Student: The target is the fourth winged-helix domain of elongation factor SelB, from a Chloroflexota bacterium.

Target sequence: MRVSDGVAFTTDAYREMAERVSAHIRANGSVTLAEVRDILSTSRKYSQALLEHMDAERITRRVGDARVLRRG

Starting design, an antibody Fv with HC and LC each numbered sequentially: VH: QVQLQESGPGLVKPSETLSVTCTVSGGSIDLRKQDYGWIRQPPGKGLEWIGSIGEFGATIYNPSLKSRVTISVDTSKNQFSLKLSSVTAADTAVYYCARGKRVYDDSTGFIDGSFLFHWGQGTLVTVSS VL: DIQMTQSPSTLSASVGDSVTITCRASQSINNELAWYQQKPGKAPKLLIYKASSLQSGVPSRFSGSGSGTEFTLTISSLQPDDFATYYCQQDYGLFSTFGQGTKLEIK

In silico complex, binder last:
């Protein structure tokens, strides 16, 4: 699954990561990049690529240094 | 300890696909723990990063090459591979595989940067018309 | 993309000298910089990571410093084994990049 120019995740990995991030936002209202790192135990660059793709798919949107679910 | 060894075709014709395989010994490929990358060096020139594969099977490719590059892992053979399509003489280089350690950054709280602490010996691939 | 510029391109020195090689980033990379040594016909060897951390097995005469956009590798009391080419590498950005290299030659 290609999430941006030069970055790809497997489709199953993307879906699992996106659901875990979305679940965190539902429970806590928002997610920061640092919180994604903690949720997924991964690096800053992979966390950022995931969130940018979730924004592009209209799942999330930026609010300052955080993301919220776009449904709102 | 972990060792990396490249194997490749030596000679590739223009327009064909260059394929190099890195065999890991002395340990298992675990993309949850380390990144694995490809770097090339044209004869007499500097190092050029090609791309990496890491956590979640994520691949990151040099933008100048991205349309022609595929990096993959075969865990059953403990190997990771590079394919570079549509080659020209400009793709003649020594191809290195490398293993990167992820380093925790106390100031950001992230695992930032992956630094290549194990390298293979390199294999020369020549693209000749 | 983050560009890395090394200076000088070539450096001549004698055994026992101290030398400094500089690497400049086109934008801040915090401290996400590594230094590598490469001898002819050999793979690069990691010397310094995170700008200033010495890799295991590397002699203490190698040291790194800097943050943001400007970084230095210092080699004190040069030994014959130190005459090689040196590369910096950033891995702060999504796409990693190397400097163009500095060849350290015996005078």
């Amino acid at each position: 699954m290609r999430v941006s120019d030069g970055v790809a995740f497997t489709t199953d990995a993307y879906r699992e990561m996106a659901e875990r991030v979305s679940a965190h936002i539902r429970a806590n209202g928002s997610v920061t990049l640092a919180e994604v790192r903690d949720i997924l135990s991964t690096s800053r660059k992979y966390s950022q690529a995931l969130l940018e793709h979730m924004d592009a798919e209209r799942i999330t949107r930026r609010v300052g240094d955080a993301r919220v679910l776009r449904r709102g | 300890q972990v060792q990396l060894q490249e194997s490749g075709p030596g000679l590739v014709k223009p327009s064909e696909t260059l394929s190099v395989t890195c065999t890991v010994s002395g340990g298992s490929i675990d993309l949850r723990k380390q990144d694995y990358g490809w770097i090339r060096q044209p004869p007499g020139k500097g190092l050029e990063w090609i791309g990496s594969i890491g956590e979640f099977g994520a691949t990151i490719y040099n933008p100048s090459l991205k349309s022609r590059v595929t990096i993959s892992v075969d865990t059953s053979k403990n190997q990771f591979s590079l394919k570079l399509s549509s080659v020209t003489a400009a793709d003649t280089a020594v191809y290195y595989c490398a293993r990167g350690k992820r380093v925790y950054d106390d100031s950001t709280g992230f695992i930032d940067g992956s630094f290549l602490f194990h390298w293979g010996q390199g294999t020369l691939v020549t693209v000749s018309s | 993309d983050i560009q890395m510029t090394q200076s000088p391109s070539t450096l001549s020195a004698s055994v026992g000298d101290s030398v400094t090689i500089t690497c400049r980033a086109s934008q801040s990379i915090n401290n996400e910089l590594a230094w590598y040594q490469q001898k002819p016909g050999k793979a690069p060897k990691l010397l310094i990571y995170k700008a200033s951390s010495l890799q295991s097995g590397v002699p203490s005469r190698f040291s790194g410093s800097g943050s943001g956009t400007e970084f230095t590798l210092t080699i004190s009391s040069l030994q014959p084994d130190d005459f090689a080419t040196y590369y910096c590498q950033q891995d702060y950005g999504l796409f990693s990049t190397f400097g163009q290299g500095t060849k350290l030659e015996i005078k």

Nothing here is tested in a lab; the structures and every effect on binding are a model's predictions.

Student: Is HC Phe56 to Leu, in CDR-H2, likely to make the binder stickier toward the target?

Tutor: No, it is predicted to be less sticky. In the starting design, Phe56 rests against the target's Met17, Leu40 and Thr42. With Leu the model can't settle on a reliable complex, so no replacement contacts can be read. Leu is smaller and not aromatic, so it may cover this patch less well. Phe56 stays.

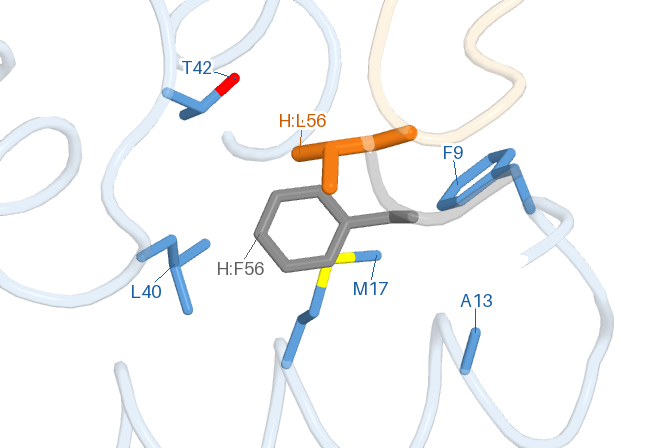
HC Phe56 to Leu, old side chain gray and new one orange, near target residues Met17, Leu40 and Thr42 in blue. Dashes in these pictures mark polar contacts in a single prediction; the text goes by what most predictions agree on, which may be fewer bonds.

Student: How does HC Glu55 to Ala, next door in CDR-H2, look for binding?

Tutor: Poor; binding is predicted to deteriorate. Glu55 hydrogen-bonds to the target's Thr42 and also touches Tyr46. The model gives no dependable placement for the Ala version. Ala has no polar group to offer Thr42, which may be the cost. Glu55 stays.

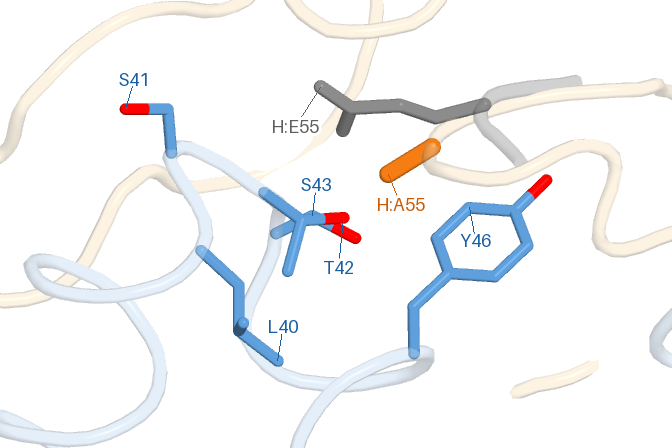
HC Glu55 to Ala, near target residues Thr42 and Tyr46.

Student: What's the effect on binding of two changes together, HC Tyr61 to Asn in CDR-H2 and HC Phe110 to Asn in CDR-H3?

Tutor: Neutral, as far as the model can tell. Position 61 keeps its backbone-to-backbone hydrogen bond with the target's Gly6, and Asn61 also touches that glycine. Phe110 lies against Leu33, Ala34, Arg37 and Arg44, whereas Asn110 keeps only Arg37. Gains and losses may offset each other, but the pair can't be separated. Neither change is carried forward.

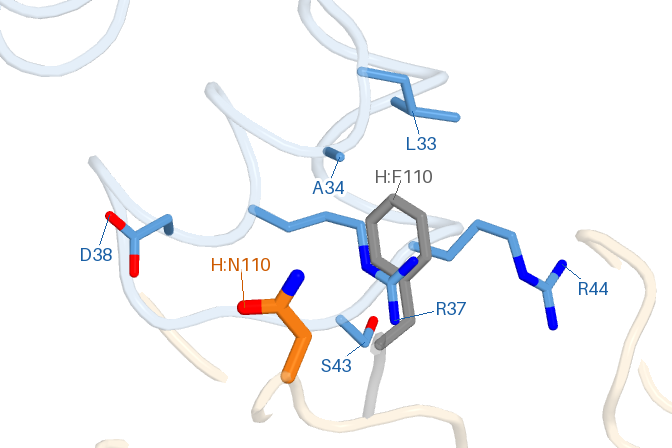
HC Phe110 to Asn, near target residues Leu33, Ala34, Arg37 and Arg44.

Student: Say whether HC Ile60 to Leu, in CDR-H2, with LC Tyr92 to Trp, in CDR-L3, hurts or helps the binder's binding to the target.

Tutor: Helps, by a clear predicted margin. Ile60 touches only Tyr46 of the target; Leu60 touches Val7 as well. Trp92 keeps what Tyr92 has, a backbone hydrogen bond to Arg44 and contact with its side chain. Nearby, LC Phe95 now meets Val7 and HC Lys66 meets Gly6. The added nonpolar contact around Val7 may contribute, though the two changes share the credit. Both enter the working design.

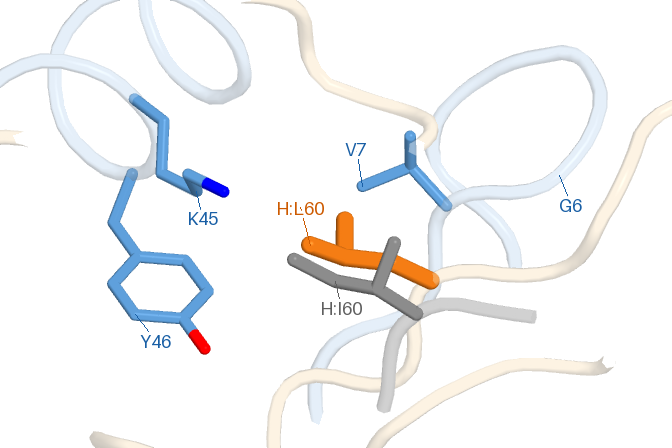
HC Ile60 to Leu, near target residues Val7 and Tyr46.

Student: Is HC Thr59 to Asp, in CDR-H2, with LC Leu94 to Arg, in CDR-L3, likely to make the binder stickier toward the target?

Tutor: No, much less sticky by prediction. Thr59 shares a backbone-to-backbone hydrogen bond with the target's Ala8, and Leu94 lies against Lys45. The model finds no trustworthy arrangement for the double change. Arg94 would bring a positive charge close to Lys45, and like charges repel, which may be part of the problem; Asp59's share is unknown. The working design keeps Thr59 and Leu94.

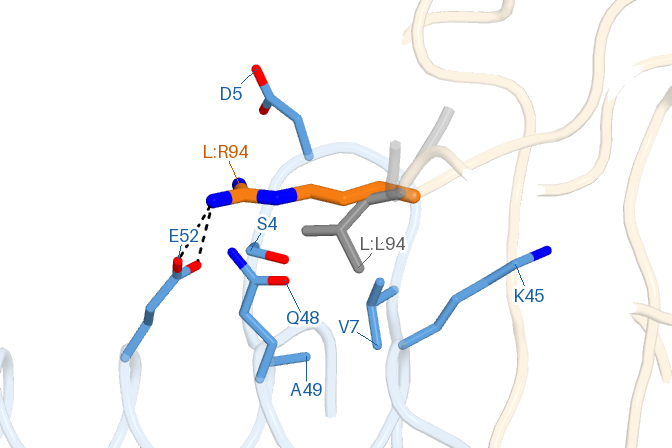
LC Leu94 to Arg, near target residues Val7, Lys45, Gln48 and Glu52.

Student: How does HC Phe110 to Tyr, in CDR-H3, with LC Leu94 to His, in CDR-L3, look for binding?

Tutor: Very poor; binding is predicted to deteriorate sharply. Phe110 covers Leu33, Ala34, Arg37 and Arg44 of the target, and Leu94 covers Lys45. The new complex can't be placed with confidence, so the contacts don't explain the drop. Added polarity at 110 is not an obvious culprit, since Asn110 is part of a neutral pair. Both original residues stay.

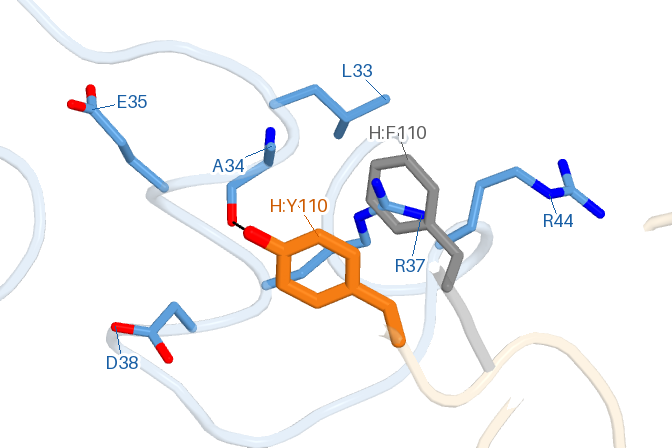
HC Phe110 to Tyr, near target residues Leu33, Ala34, Arg37 and Arg44.

Student: What's the effect of HC Arg102 to Met, in CDR-H3, on binding to the target?

Tutor: Positive, and the predicted gain is large. Arg102 only grazes the target's Tyr46, while Met102 rests against both Lys45 and Tyr46. HC Asp35 now forms a salt bridge with Lys45, and LC Leu94 reaches Gln48. HC Lys66 trades its salt bridge with Asp5 for a side-chain hydrogen bond to the backbone of Ser4. Removing a positive charge near Lys45 may ease repulsion. Met102 joins the working design.

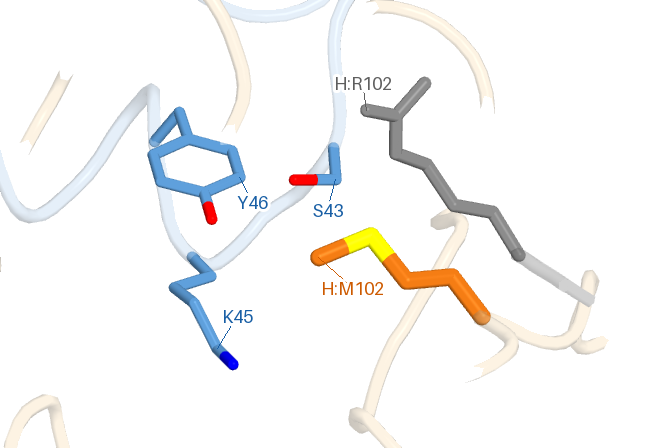
HC Arg102 to Met, near target residues Ser43, Lys45 and Tyr46.

Student: Say whether HC Asp112 to Gln, also in CDR-H3, hurts or helps the binder's binding to the target.

Tutor: Hurts, according to the model. Asp112 forms a salt bridge with the target's Arg44; Gln112 has only a hydrogen bond to it, and Met102 loses its contact with Tyr46. Gln is neutral, so it can't replace the charge pairing, a likely reason for the loss. Asp112 remains in the working design.

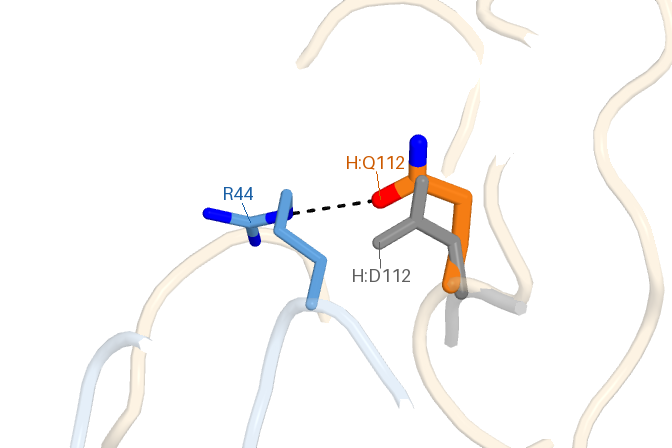
HC Asp112 to Gln, near target residue Arg44.

Student: Is HC Thr59 to Val, in CDR-H2, likely to make the binder stickier toward the target?

Tutor: No, far less sticky in the model's estimate. Yet Val59 keeps the backbone-to-backbone hydrogen bond with the target's Ala8 and gains contact with Met1. HC Glu55 also gains contact with Thr42, while HC Lys66 loses its hydrogen bond to the backbone of Ser4. That one loss hardly accounts for so large a drop, so the cause stays open. Thr59 is retained.

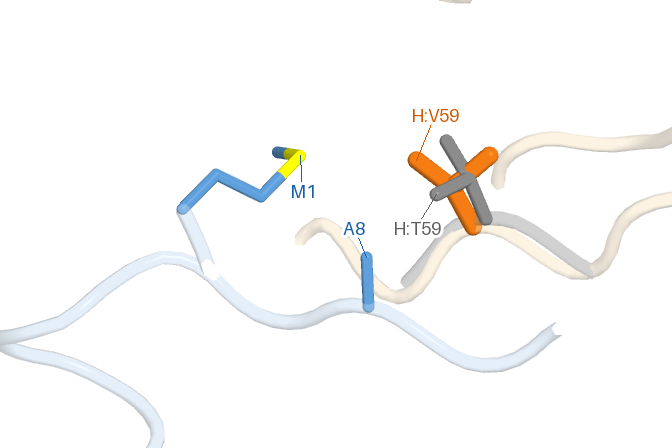
HC Thr59 to Val, near target residues Met1 and Ala8.

Student: How does HC Ile111 to Thr with HC Asp112 to Gln, neighbors in CDR-H3, look for binding?

Tutor: Very promising: binding is predicted to improve greatly. Thr111 keeps Ile111's contacts, touching the target's Ser43 and sharing a backbone-to-backbone hydrogen bond with Arg44. Gln112 gives up the Arg44 salt bridge but now hydrogen-bonds to Arg44, Gln48 and the backbone of Lys45. This richer polar network may outweigh the lost charge pair. Gln112 without Thr111 is predicted to hurt, so the combination matters, though Thr111 alone is untested. Some contacts go: Phe110 leaves Leu33 and Ala34, and Leu60 leaves Lys45. Both changes enter the working design.

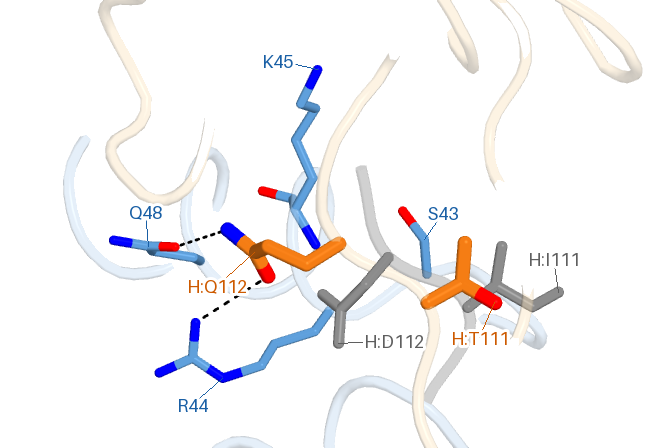
HC Ile111 to Thr and Asp112 to Gln, near target residues Ser43, Arg44, Lys45 and Gln48.

Student: What's the effect of HC Tyr61 to Trp, in CDR-H2, with HC Gly109 to Glu, in CDR-H3, on binding to the target?

Tutor: Negative, with a large predicted loss. The contacts don't show why. Trp61 keeps the backbone-to-backbone hydrogen bond with the target's Gly6 and adds Val7 and Ala8 to its contacts. Glu109 keeps the backbone hydrogen bond to Arg37 that Gly109 makes. Leu60 gains Lys45, and only Lys66's contact with Gly6 disappears. Tyr61 and Gly109 stay.

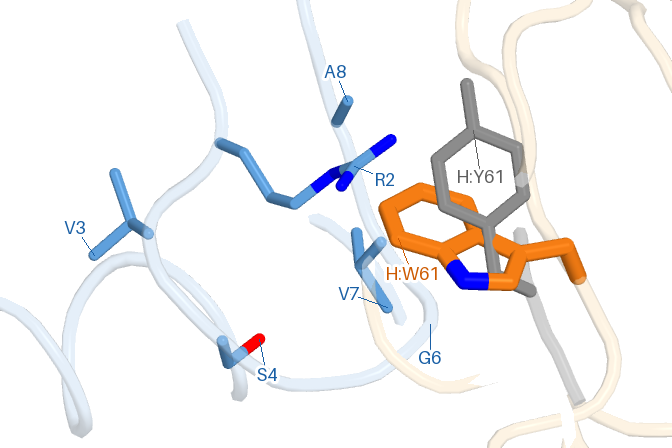
HC Tyr61 to Trp, near target residues Gly6, Val7 and Ala8.

Student: Say whether HC Gly54 to Asn with HC Glu55 to Met, both in CDR-H2, hurts or helps the binder's binding to the target.

Tutor: Hurts, and badly, in the model's view. Gly54 just brushes the target's Tyr46; Glu55 hydrogen-bonds to Thr42 and touches Tyr46. No reliable complex emerges for the pair. Met55, like Ala55 earlier, lacks Glu's charged, hydrogen-bonding group, which may matter here, but Asn54 could share the blame. The working design is unchanged.

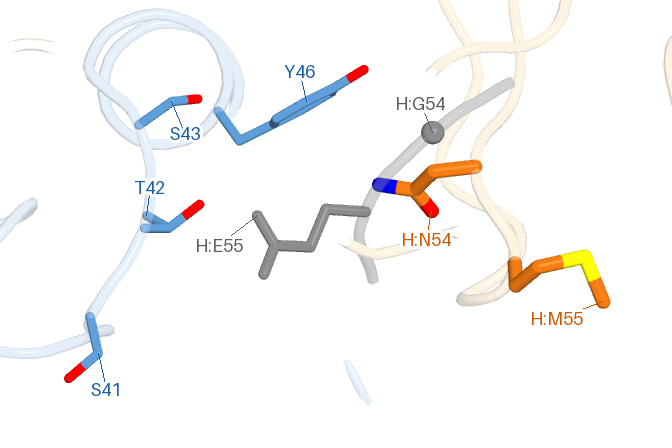
HC Gly54 to Asn and Glu55 to Met, laid onto the earlier design's pose, near target residues Thr42, Ser43 and Tyr46.

Student: Is HC Asp35 to Gly, in CDR-H1, with LC Leu94 to Phe, in CDR-L3, likely to make the binder stickier toward the target?

Tutor: No, the prediction is much less sticky. Asp35 has a salt bridge with the target's Lys45 and a hydrogen bond to Tyr46. Leu94 nestles among Lys45, Gln48, Ala49 and Glu52. The altered complex can't be modelled confidently. Gly35 has no side chain to pair with Lys45, a plausible cost, while Phe94's effect can't be separated. Asp35 and Leu94 stay.

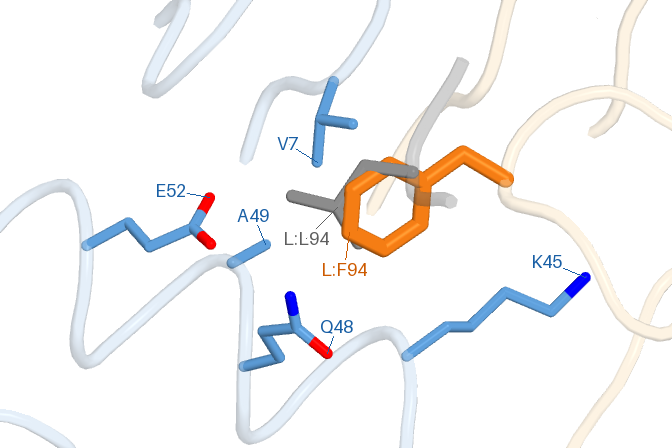
LC Leu94 to Phe, near target residues Lys45, Gln48, Ala49 and Glu52.

Student: How does HC Gly54 to Met, in CDR-H2, with HC Phe110 to Ile, in CDR-H3, look for binding?

Tutor: Very poor; a steep deterioration is predicted. Met54 does gain contact with the target's Lys45 and Tyr46, but Asp35 loses its bonds to those same two residues, and Met102 loses Lys45. Ile110 touches Arg37 without Arg44. Losing Asp35's charge pairing may outweigh the new contact. Gly54 and Phe110 are kept.

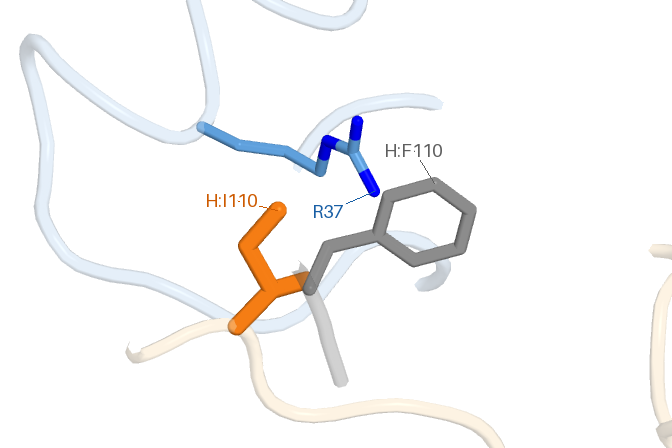
HC Phe110 to Ile, with the old binder laid onto the new pose, near target residue Arg37.

Student: What's the effect of HC Asp35 to Gly, in CDR-H1, with HC Phe110 to Met, in CDR-H3, on binding to the target?

Tutor: Negative, and strongly so by prediction. Gly35 has no steady contact with the target, so the salt bridge with Lys45 and the hydrogen bond to Tyr46 both go. Met110 shifts from Arg37 and Arg44 to Thr42. Met102 loses Lys45 and Tyr46, and Phe56 loses Tyr46. The missing negative charge at 35 may be important, but the shift at 110 is tangled up with it. Neither change is kept.

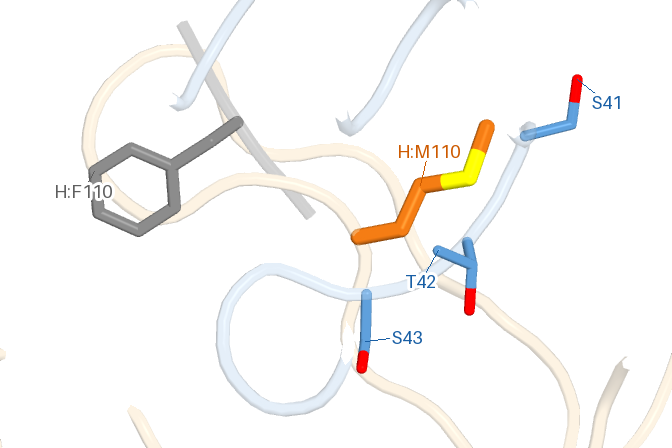
HC Phe110 to Met, with the old binder laid onto the new pose, near target residues Ser41, Thr42 and Ser43.

Student: Say whether HC Phe56 to Ile, in CDR-H2, with LC Asp91 to Ala, in CDR-L3, hurts or helps the binder's binding to the target.

Tutor: Hurts, with a large predicted loss. Ile56 keeps Phe56's contacts with the target's Met17, Thr42 and Tyr46 and adds Phe9. Asp91, however, forms a salt bridge with Lys45, and Ala91 merely skims it. Gln112 also loses its hydrogen bond to Gln48. The missing charge at 91 may weigh most, though the pair doesn't prove it. Phe56 and Asp91 stay.

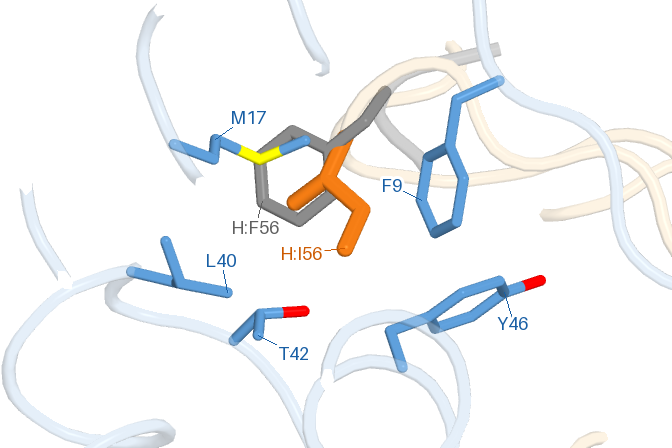
HC Phe56 to Ile, near target residues Phe9, Met17, Thr42 and Tyr46.

Student: Is HC Met102 to Tyr, in CDR-H3, likely to make the binder stickier toward the target?

Tutor: No, far less sticky, the model predicts. Tyr102 gains a hydrogen bond to the target's Tyr46 and still touches it, but Met102's contact with Lys45 is gone. Gln112 loses its hydrogen bond to Gln48 and its contacts with the Arg44 and Lys45 side chains. The bulkier, rigid Tyr may disturb the polar network around Gln112. Met102 stays.

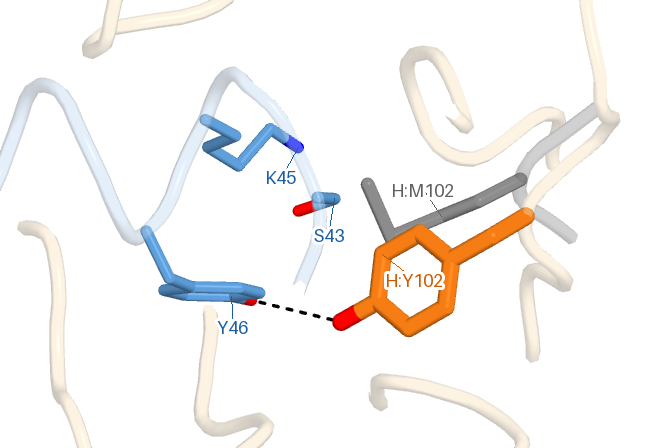
HC Met102 to Tyr, near target residues Ser43, Lys45 and Tyr46.

Student: How does HC Gly57 to Val, in CDR-H2, with HC Phe110 to Gly, in CDR-H3, look for binding?

Tutor: Very poor; binding is predicted to deteriorate heavily. Val57 gains contact with the target's Thr10, where Gly57 only skims Ala8 and Phe9. Gly110 scarcely meets Arg37, while Phe110 covers both Arg37 and Arg44. Gln112 also loses its hydrogen bond to Gln48. Removing the whole side chain at 110 may cost more than Val57 adds, but the two aren't separated. Both original residues stay.

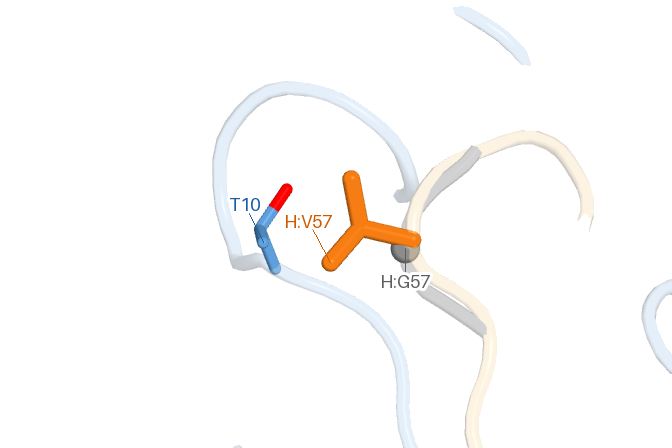
HC Gly57 to Val, near target residue Thr10.

Student: Which design comes out on top, and what does this target want from a binder?

Tutor: The best is the working design carrying HC Ile60 to Leu, Arg102 to Met, Ile111 to Thr and Asp112 to Gln, plus LC Tyr92 to Trp. Its binding is predicted to be far better than the starting design's.

Final design: VH: QVQLQESGPGLVKPSETLSVTCTVSGGSIDLRKQDYGWIRQPPGKGLEWIGSIGEFGATLYNPSLKSRVTISVDTSKNQFSLKLSSVTAADTAVYYCARGKMVYDDSTGFTQGSFLFHWGQGTLVTVSS VL: DIQMTQSPSTLSASVGDSVTITCRASQSINNELAWYQQKPGKAPKLLIYKASSLQSGVPSRFSGSGSGTEFTLTISSLQPDDFATYYCQQDWGLFSTFGQGTKLEIK

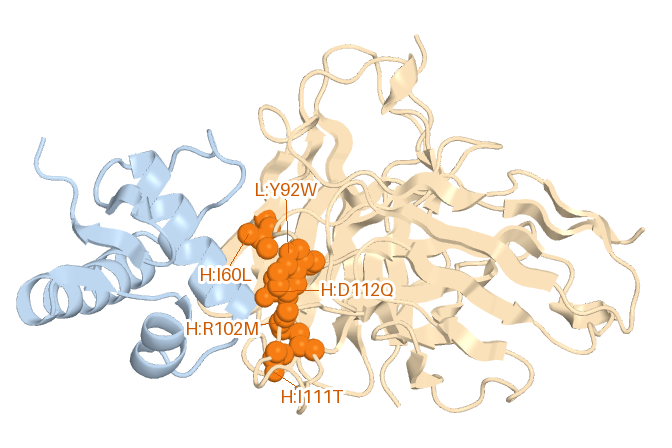
The whole final complex, target pale blue and binder pale orange, with the side chains that differ from the start as orange spheres.

Tutor: The predictions favor negative charge around the target's Lys45, supplied by HC Asp35 and LC Asp91. Every design that removes either one does much worse, though always alongside another change. At HC 102, beside Lys45 and Tyr46, they favor a flexible, nonpolar Met over Arg or Tyr.

In CDR-H2, they favor aromatic Phe56 against Met17, Thr42 and Tyr46, and Glu55 for its hydrogen bond to Thr42. Thr59 is best left alone, even though its backbone bond to Ala8 survives a change to Val. Leu60 suits the nonpolar surface at Val7, but its gain is shared with LC Trp92, which lies against Arg44.

In CDR-H3, Gln112 is favored together with Thr111, not by itself. Phe110 is the safer choice against Arg37 and Arg44, though every change there comes with a second one, and the pair containing Asn110 is neutral. On LC, Leu94 fits among Lys45, Gln48, Ala49 and Glu52; Arg, His and Phe there all appear in much weaker designs, again never alone.

What to avoid, then, is adding positive charge near Lys45, stripping away the acids that pair with it, or judging a change by its new contacts alone. Val59 and Trp61 both gain contacts in designs predicted to bind far worse.